Scientist: The target is the plasmid stabilization protein from Moraxella: MNNITYTVVYEPRVLDALTEISFYYAEKGGQELADKMFDNIVMQLDKLEFMPFGCQKTDFCEDIRRMVIKTPPYLAYYTVVETQVRILELIHASKDQDLIRQKYENF

The starting nanobody, numbered sequentially, is: QVQLQESGGGLVQPGGSLRLSCAASGSLFSISAMGWYRQAPGKQREPVAISLASGRLKYAEPVKGRFTISRDNAQNKVYLQMNSLKPEDTAVYYCWLFSPRSVRYSWGQGTQVTVSS

Computed backbone of the complex, before any changes:
């Protein structure tokens, strides 16, 4: 078994995405909804501290994996480097993923 | 621990202006998202204006064109210039900071803004 402890770290653009998501839900349904959606996303990402290799690899980069978050419907792209799980992107599930593919195809 | 202190609230007539200031502590101020939320009596706290870590700005629809957020990273301050104030802008205004290292919000104590004729 592994005794390695992983730490989830966020790229700055992901922190801005989280802020924008919270802003969006607060305008749509109030701050309580925004807090719930924020907490759900962070709780899903925190699972990667224990299961960093559980999500499917992307087809464009072996070192990048994708987590599907259903509520709210988002995709988190991440990589594992040493003992860090680095969250690279957080995008709405309906958004065109070709931009992510282009950005990371030579990662 | 991050501490946030708001100032600049007060009583103003409709059509008037106020400028809110928020002083923050911490060396990571420039890479944090910061902004302003407000809470009117009987309502949930709602966003007003946010300065993202990237430098992008976002405004809630009711305040677009009337309010301007700005920051001074050298002084660890964020400002909210409020023009063309309306009675519906009456609320307690809270400074807010999202810390990247703890993935945690920090809130100020709030400053009262009252718009009344």
């Amino acid at each position: 078994m592994n005794n390695i402890t992983y730490t989830v770290v966020y790229e700055p653009r992901v922190l801005d995405a989280l802020t924008e998501i919270s802003f969006y839900y607060a305008e749509k349904g109030g701050q309580e909804l925004a807090d719930k959606m924020f907490d759900n996303i962070v709780m899903q990402l925190d699972k990667l501290e224990f299961m960093p290799f559980g999500c499917q690899k992307t087809d464009f980069c072996e070192d990048i994996r994708r987590m599907v978050i259903k509520t709210p419907p988002y995709l988190a792209y991440y990589t594992v480097v040493e003992t860090q799980v680095r969250i690279l992107e957080l995008i709405h599930a309906s958004k065109d993923q070709d931009l992510i593919r282009q950005k990371y195809e030579n990662f | 621990q991050v501490q946030l202190q708001e100032s600049g609230g007060g009583l103003v007539q409709p059509g008037g202006s106020l400028r809110l200031s928020c002083a923050a502590s911490g060396s990571l101020f420039s890479i944090s998202a910061m902004g302003w939320y407000r809470q009117a009596p009987g309502k949930q706290r709602e966003p007003v204006a946010i300065s993202l870590a990237s430098g992008r700005l976002k405004y809630a629809e009711p305040v677009k064109g009337r309010f301007t957020i700005s920051r001074d990273n050298a002084q660890n301050k964020v400002y909210l210039q409020m023009n063309s104030l309306k009675p519906e802008d009456t609320a307690v205004y809270y400074c807010w900071l999202f810390s990247p290292r703890s993935v945690r919000y920090s809130w100020g104590q709030g400053t009262q803004v009252t718009v009344s004729s």

Colleague: All structures and binding effects here are predictions from modelled interfaces, not measurements.

Scientist: What does Trp96 to Leu do in the binder's CDR3?

Colleague: It comes out ahead in the prediction and becomes the parent sequence. Tryptophan rests against the target's Thr19, whereas leucine makes no lasting contact. The binder's Ala33 now reaches Thr19, and its framework gains contacts with the target's Gln31 and Glu27, though its Tyr105 loses a hydrogen bond. Removing bulk may let the surrounding surface settle better.

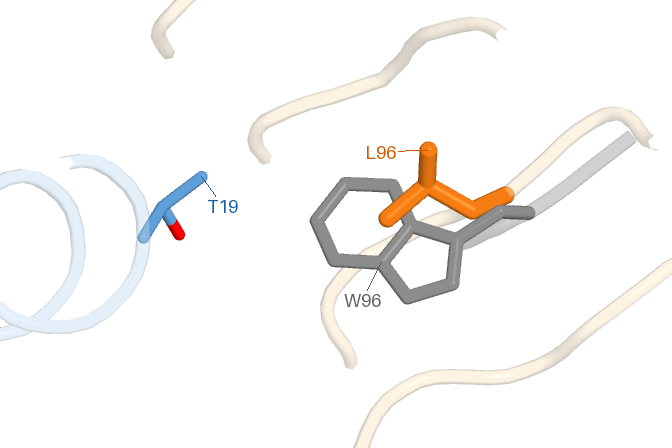
Trp96 to Leu beside Thr19, with the old side chain gray, the new one orange and target residues blue. Throughout, dashed lines are the polar contacts of just the one model drawn; only those that persist from model to model count as bonds in the text.

Scientist: And nearby, Phe98 to Val?

Colleague: That is a predicted loss. Phenylalanine lies against the target's hydrophobic Leu15 and Phe38, while valine only grazes Thr19. The binder's Val103 picks up both abandoned contacts, apparently without compensating.

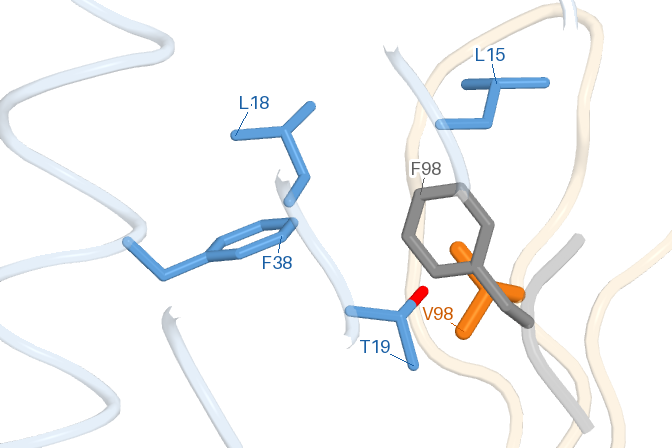
Phe98 to Val near the target's Leu15, Leu18, Thr19 and Phe38.

Scientist: What about Leu52 to Arg together with Lys58 to Arg, in CDR2?

Colleague: The pair is predicted to be very damaging. In the parent sequence, Leu52 covers the target's Asp16, Thr19 and Glu20, and Lys58 leans on its Phe23. The variant cannot be placed reliably, despite the acidic partners available to arginine, and neither mutation can be blamed individually.

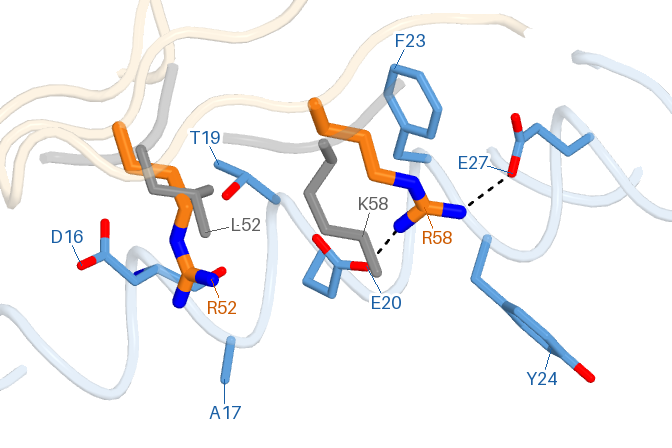
Leu52 to Arg and Lys58 to Arg, with target residues including Asp16, Thr19, Glu20 and Phe23.

Scientist: Suppose the only mutation is Lys58 to Trp.

Colleague: Binding is much less likely, by the model. Lysine's contact with the target's Phe23 disappears, and tryptophan finds no stable partner. Contacts shift elsewhere too, with the binder's Gln44 losing its hydrogen bond to the target's Glu32 backbone. The bulky ring may force a different seating.

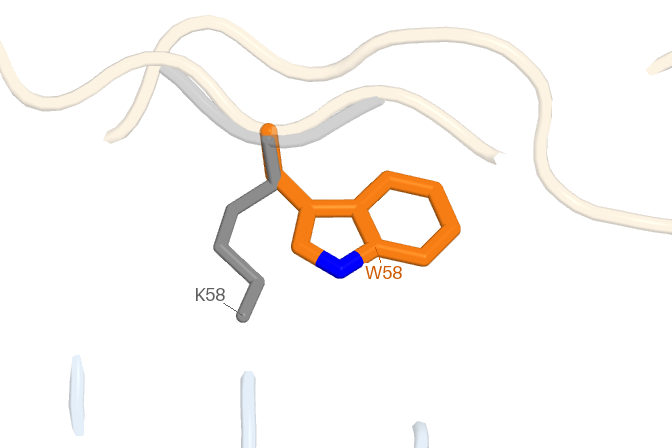
Lys58 to Trp, with the old binder laid onto the new pose and no target residue near enough to draw.

Scientist: How does Phe98 to Trp fare?

Colleague: It falls far behind in the prediction. The larger ring trades the target's Leu15 and Phe38 for Leu18 and Thr19, and the binder's Tyr105 also loses Phe38. Tryptophan is hydrophobic, but its shape seems a poor match for this patch.

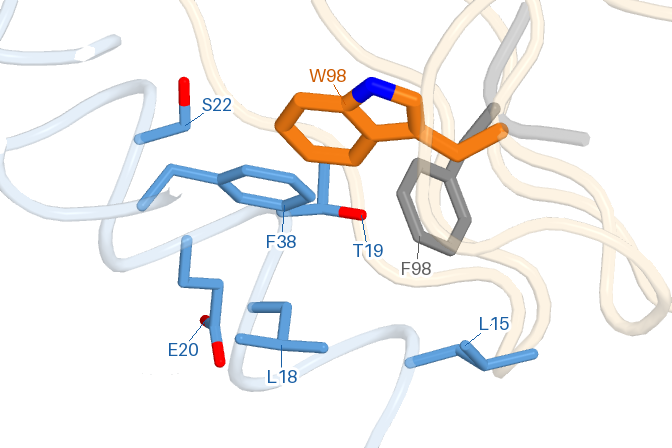
Phe98 to Trp among target residues including Leu15, Leu18, Thr19 and Phe38.

Scientist: And Phe98 to Tyr?

Colleague: The model predicts a loss. Tyrosine keeps the target's Phe38 but touches Leu18 instead of Leu15. The binder's Tyr105 regains a hydrogen bond to the target's Ser22, yet the added hydroxyl at 98 may sit awkwardly among nonpolar side chains.

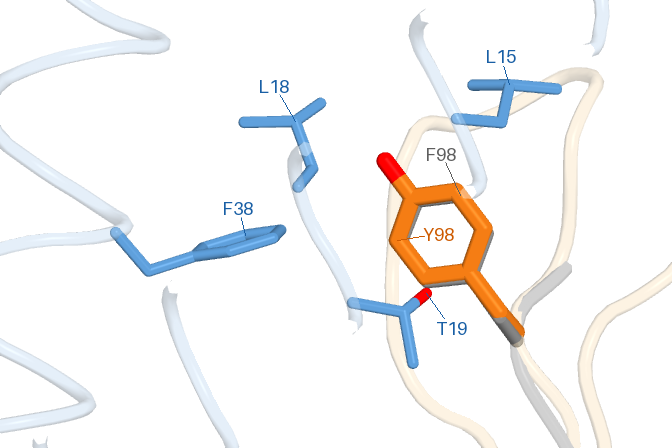
Phe98 to Tyr beside the target's Leu15, Leu18, Thr19 and Phe38.

Scientist: What happens with Leu52 to Trp?

Colleague: A large predicted loss. Leucine fits against the target's Asp16, Thr19 and Glu20, but with tryptophan no dependable arrangement of the complex emerges. Crowding against that helix is plausible, though there are no reliable contacts to confirm it.

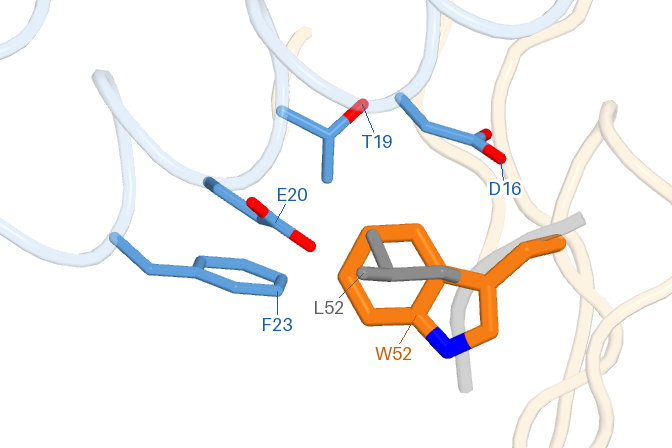
Leu52 to Trp with the target's Asp16, Thr19, Glu20 and Phe23.

Scientist: In CDR1, what about Ala33 to Pro?

Colleague: It is predicted to be advantageous and joins the parent sequence. Alanine touches only the target's Thr19, while proline's ring also reaches Leu15 and Asp16. CDR3 engages further, with Phe98 meeting the target's Leu18, Val103 its Val42, and Tyr105 hydrogen bonding to its Thr19 backbone. Proline probably fills a gap and may also steady the loop.

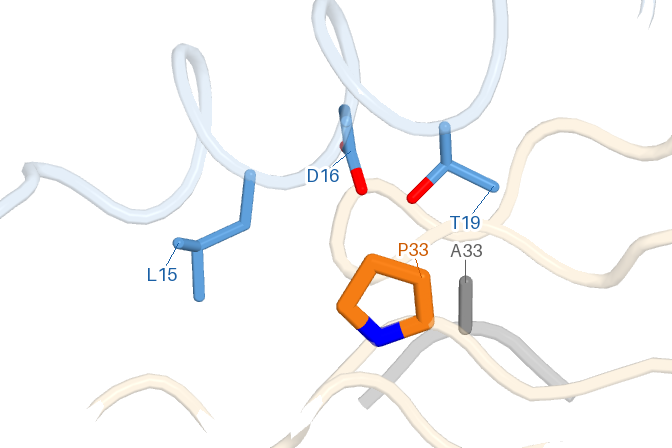
Ala33 to Pro against the target's Leu15, Asp16 and Thr19.

Scientist: How about Phe98 to His with Tyr105 to Arg?

Colleague: That variant comes out behind in the prediction. Histidine hydrogen bonds to the target's Thr19 but gives up Leu15. Arginine forms a salt bridge with the target's Asp35, sacrificing tyrosine's hydrogen bonds to Leu18 and Thr19. Framework contacts with the target's Glu27 also go. The new polar interactions apparently don't repay these losses, though the mutations' effects can't be separated.

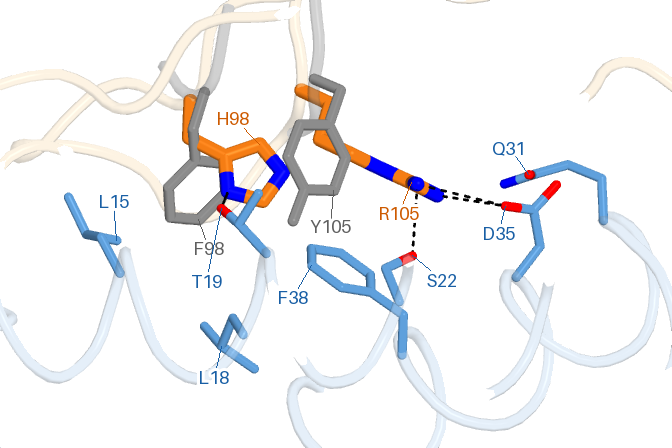
Phe98 to His and Tyr105 to Arg, with target residues including Leu15, Thr19, Asp35 and Phe38.

Scientist: And Phe98 to Pro?

Colleague: It is less likely to bind, by the model. Phenylalanine spans the target's Leu15, Leu18 and Phe38, whereas proline holds none of them, presumably for lack of reach. Distant contacts with the target's Glu27 vanish too.

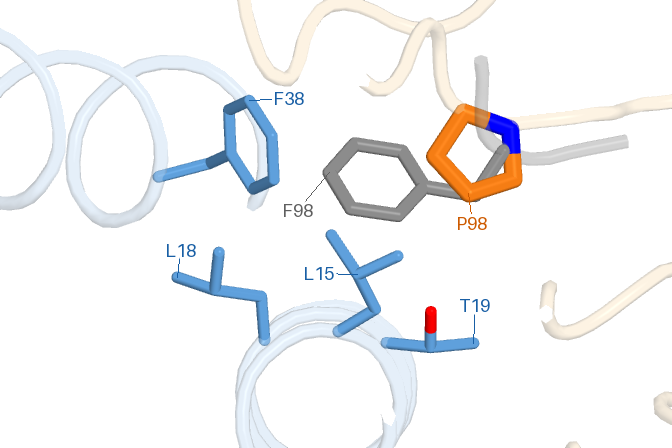
Phe98 to Pro near the target's Leu15, Leu18, Thr19 and Phe38.

Scientist: What does Ala53 to Asn do in CDR2?

Colleague: The prediction is essentially unchanged, so alanine stays. Asparagine preserves the backbone hydrogen bond to the target's Asp16, adds one through its side chain and touches Pro12. However, the binder's Ser54 loses a hydrogen bond to Asp16, so this may be an even exchange.

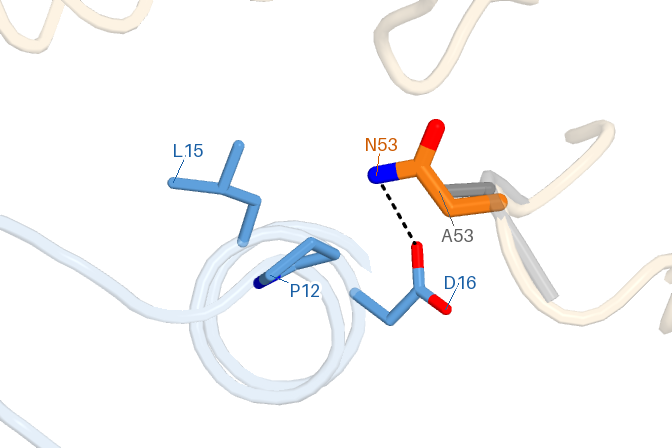
Ala53 to Asn beside the target's Pro12, Leu15 and Asp16.

Scientist: Further along, Tyr59 to Pro?

Colleague: It is predicted to be tolerated, without a gain. Both residues merely brush the target's Phe23, so little binding seems to depend on this side chain. The binder's Ala60 gains contact with Phe23, while its Tyr105 loses a hydrogen bond to the target's Leu18.

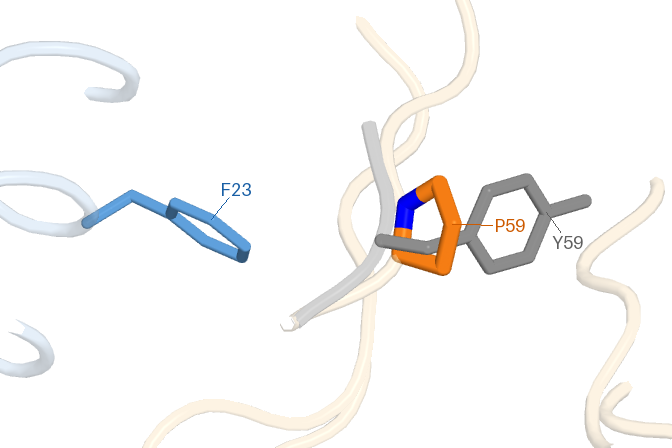
Tyr59 to Pro near the target's Phe23.

Scientist: What if Pro33 to Gly is combined with Phe98 to Tyr?

Colleague: The predicted loss is large. Glycine abandons proline's contacts with the target's Leu15, Asp16 and Thr19. Tyrosine again misses Leu15, and it bonds to the target's Leu18 backbone, while the binder's Tyr105 loses its hydrogen bonds there and at Thr19. Tyrosine was already unfavorable in an earlier parent sequence, so glycine needn't account for everything.

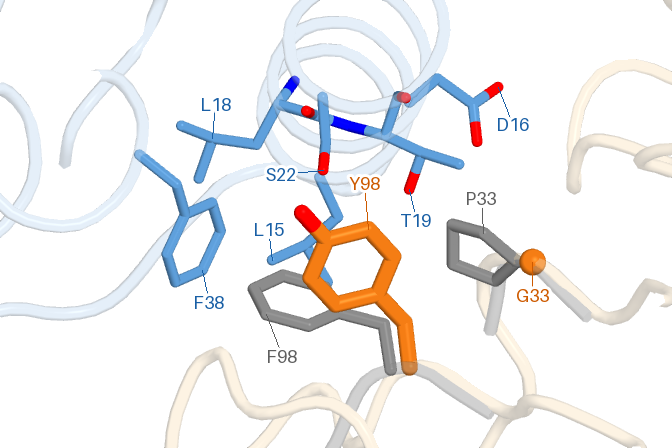
Pro33 to Gly and Phe98 to Tyr, with target residues including Leu15, Asp16, Leu18, Thr19 and Phe38.

Scientist: How does Leu52 to Thr compare?

Colleague: It comes out behind in the prediction. Threonine retains the target's Asp16 and Glu20 but loses Thr19, and CDR3's hold on the target loosens. Taken with the tryptophan variant, this suggests that leucine's intermediate size and nonpolar surface suit the spot.

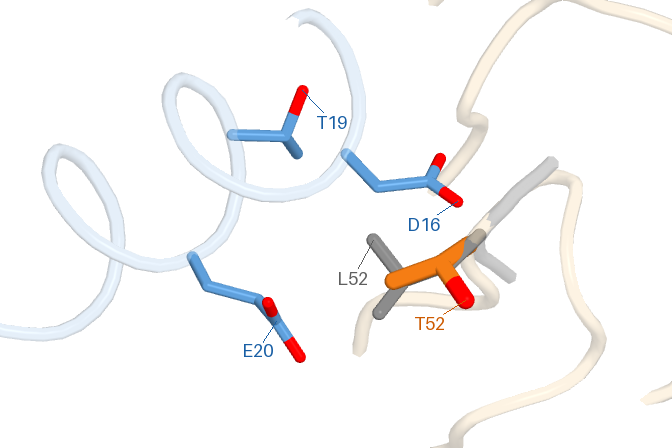
Leu52 to Thr against the target's Asp16, Thr19 and Glu20.

Scientist: And Pro100 to Met, in CDR3?

Colleague: The model sees no real difference. Methionine rests on the target's Leu15 just as proline does, and its extra length finds no new partner. Proline remains.

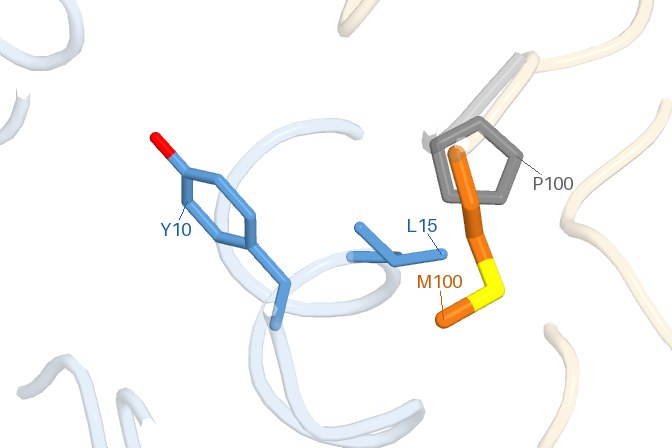
Pro100 to Met near the target's Tyr10 and Leu15.

Scientist: What about Ala53 to Val?

Colleague: It comes out level in the prediction. Valine keeps the backbone hydrogen bond to the target's Asp16 and adds packing against it, but the binder's Ser54 again loses a bond there. A backbone interaction can survive different side chains, which may explain the tolerance.

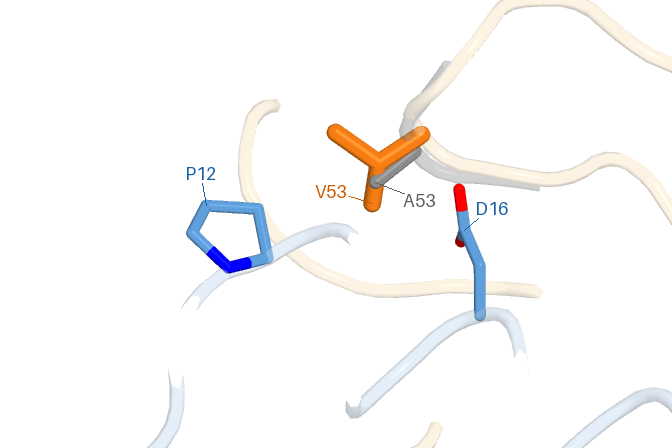
Ala53 to Val beside the target's Pro12 and Asp16.

Scientist: And Tyr59 to Leu?

Colleague: Predicted binding stays about the same. Like tyrosine, leucine only skims the target's Phe23, consistent with a position on the fringe of the interface.

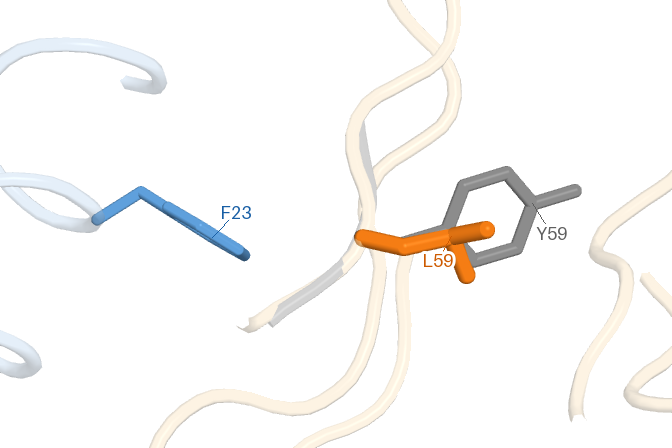
Tyr59 to Leu near the target's Phe23.

Scientist: What about Ala53 to Leu together with Phe98 to Leu?

Colleague: That is a predicted gain, and both enter the parent sequence. Leu53 keeps the backbone hydrogen bond to the target's Asp16 and adds packing on Pro12 and Asp16. Leu98 lets go of the target's Leu18 but holds Leu15 and Phe38 together, which no other replacement at 98 does. Some contacts from the binder's Ser54, Pro100 and Val103 disappear. A better hydrophobic fit is plausible, but neither mutation appears alone, so the credit goes to the pair.

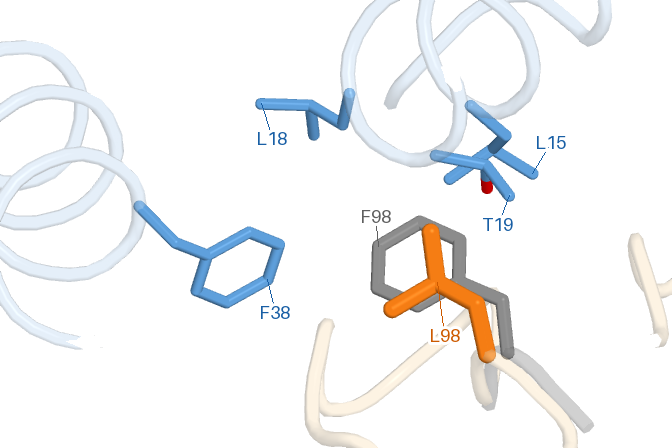
Phe98 to Leu among the target's Leu15, Leu18, Thr19 and Phe38.

Scientist: And Lys58 to Leu?

Colleague: It is neutral in the prediction, so lysine stays. Leucine maintains the contact with the target's Phe23 and picks up Glu20, which the binder's Ile50 loses. Lysine's charge therefore seems dispensable, with its hydrocarbon stem probably doing the work.

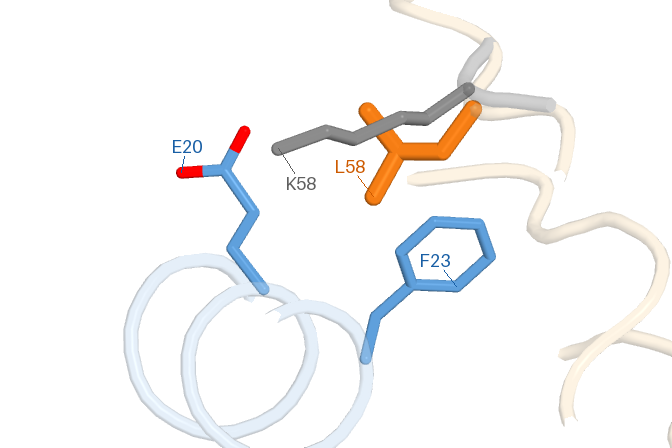
Lys58 to Leu beside the target's Glu20 and Phe23.

Scientist: Which design is best overall?

Colleague: The one carrying Ala33 to Pro, Ala53 to Leu, Trp96 to Leu and Phe98 to Leu. It comes out far ahead of the start in the prediction, with a confidently modelled interface.

Its sequence is: QVQLQESGGGLVQPGGSLRLSCAASGSLFSISPMGWYRQAPGKQREPVAISLLSGRLKYAEPVKGRFTISRDNAQNKVYLQMNSLKPEDTAVYYCLLLSPRSVRYSWGQGTQVTVSS

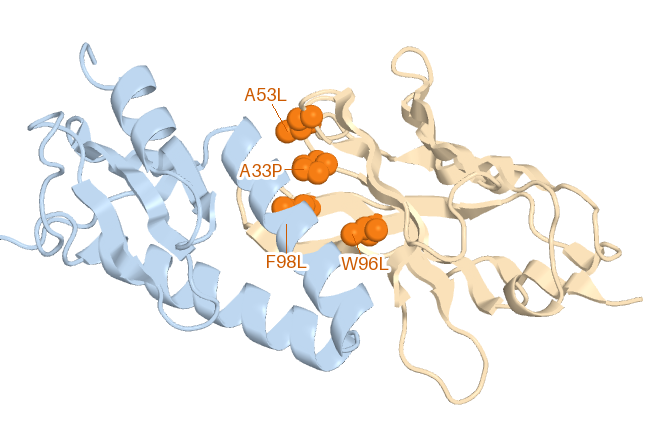
The final complex, with the target pale blue, the binder pale orange and the mutated side chains as orange spheres.

Scientist: So what does this target want from a binder?

Colleague: The predictions favor compact nonpolar side chains against its helices. At binder position 98, that means reaching both Leu15 and Phe38 of the target, as leucine or phenylalanine does. Proline at 33 covers the target's Leu15 and Thr19, leucine at 52 spans Asp16, Thr19 and Glu20, and leucine is preferred to tryptophan at 96. Lysine or leucine at 58 can lie against the target's Phe23. Position 53 accepts several side chains, with leucine in the best design, while 59 and 100 tolerate the replacements tried.

Around this core, the best design keeps hydrogen bonds from the backbones of 53 and 54 to the target's Asp16, a salt bridge from Arg56 to its Glu20, and Tyr105 against its Ser22 and Phe38. The framework contributes too, with Pro47 on the target's Phe23 and Gln44 bonding to its Gln31 and Glu32 backbone.

The predictions argue against tryptophan at 52, 58 or 98, threonine at 52, and short or polar side chains at 98. They also disfavor the arginine pair at 52 and 58, even with acidic target residues close by.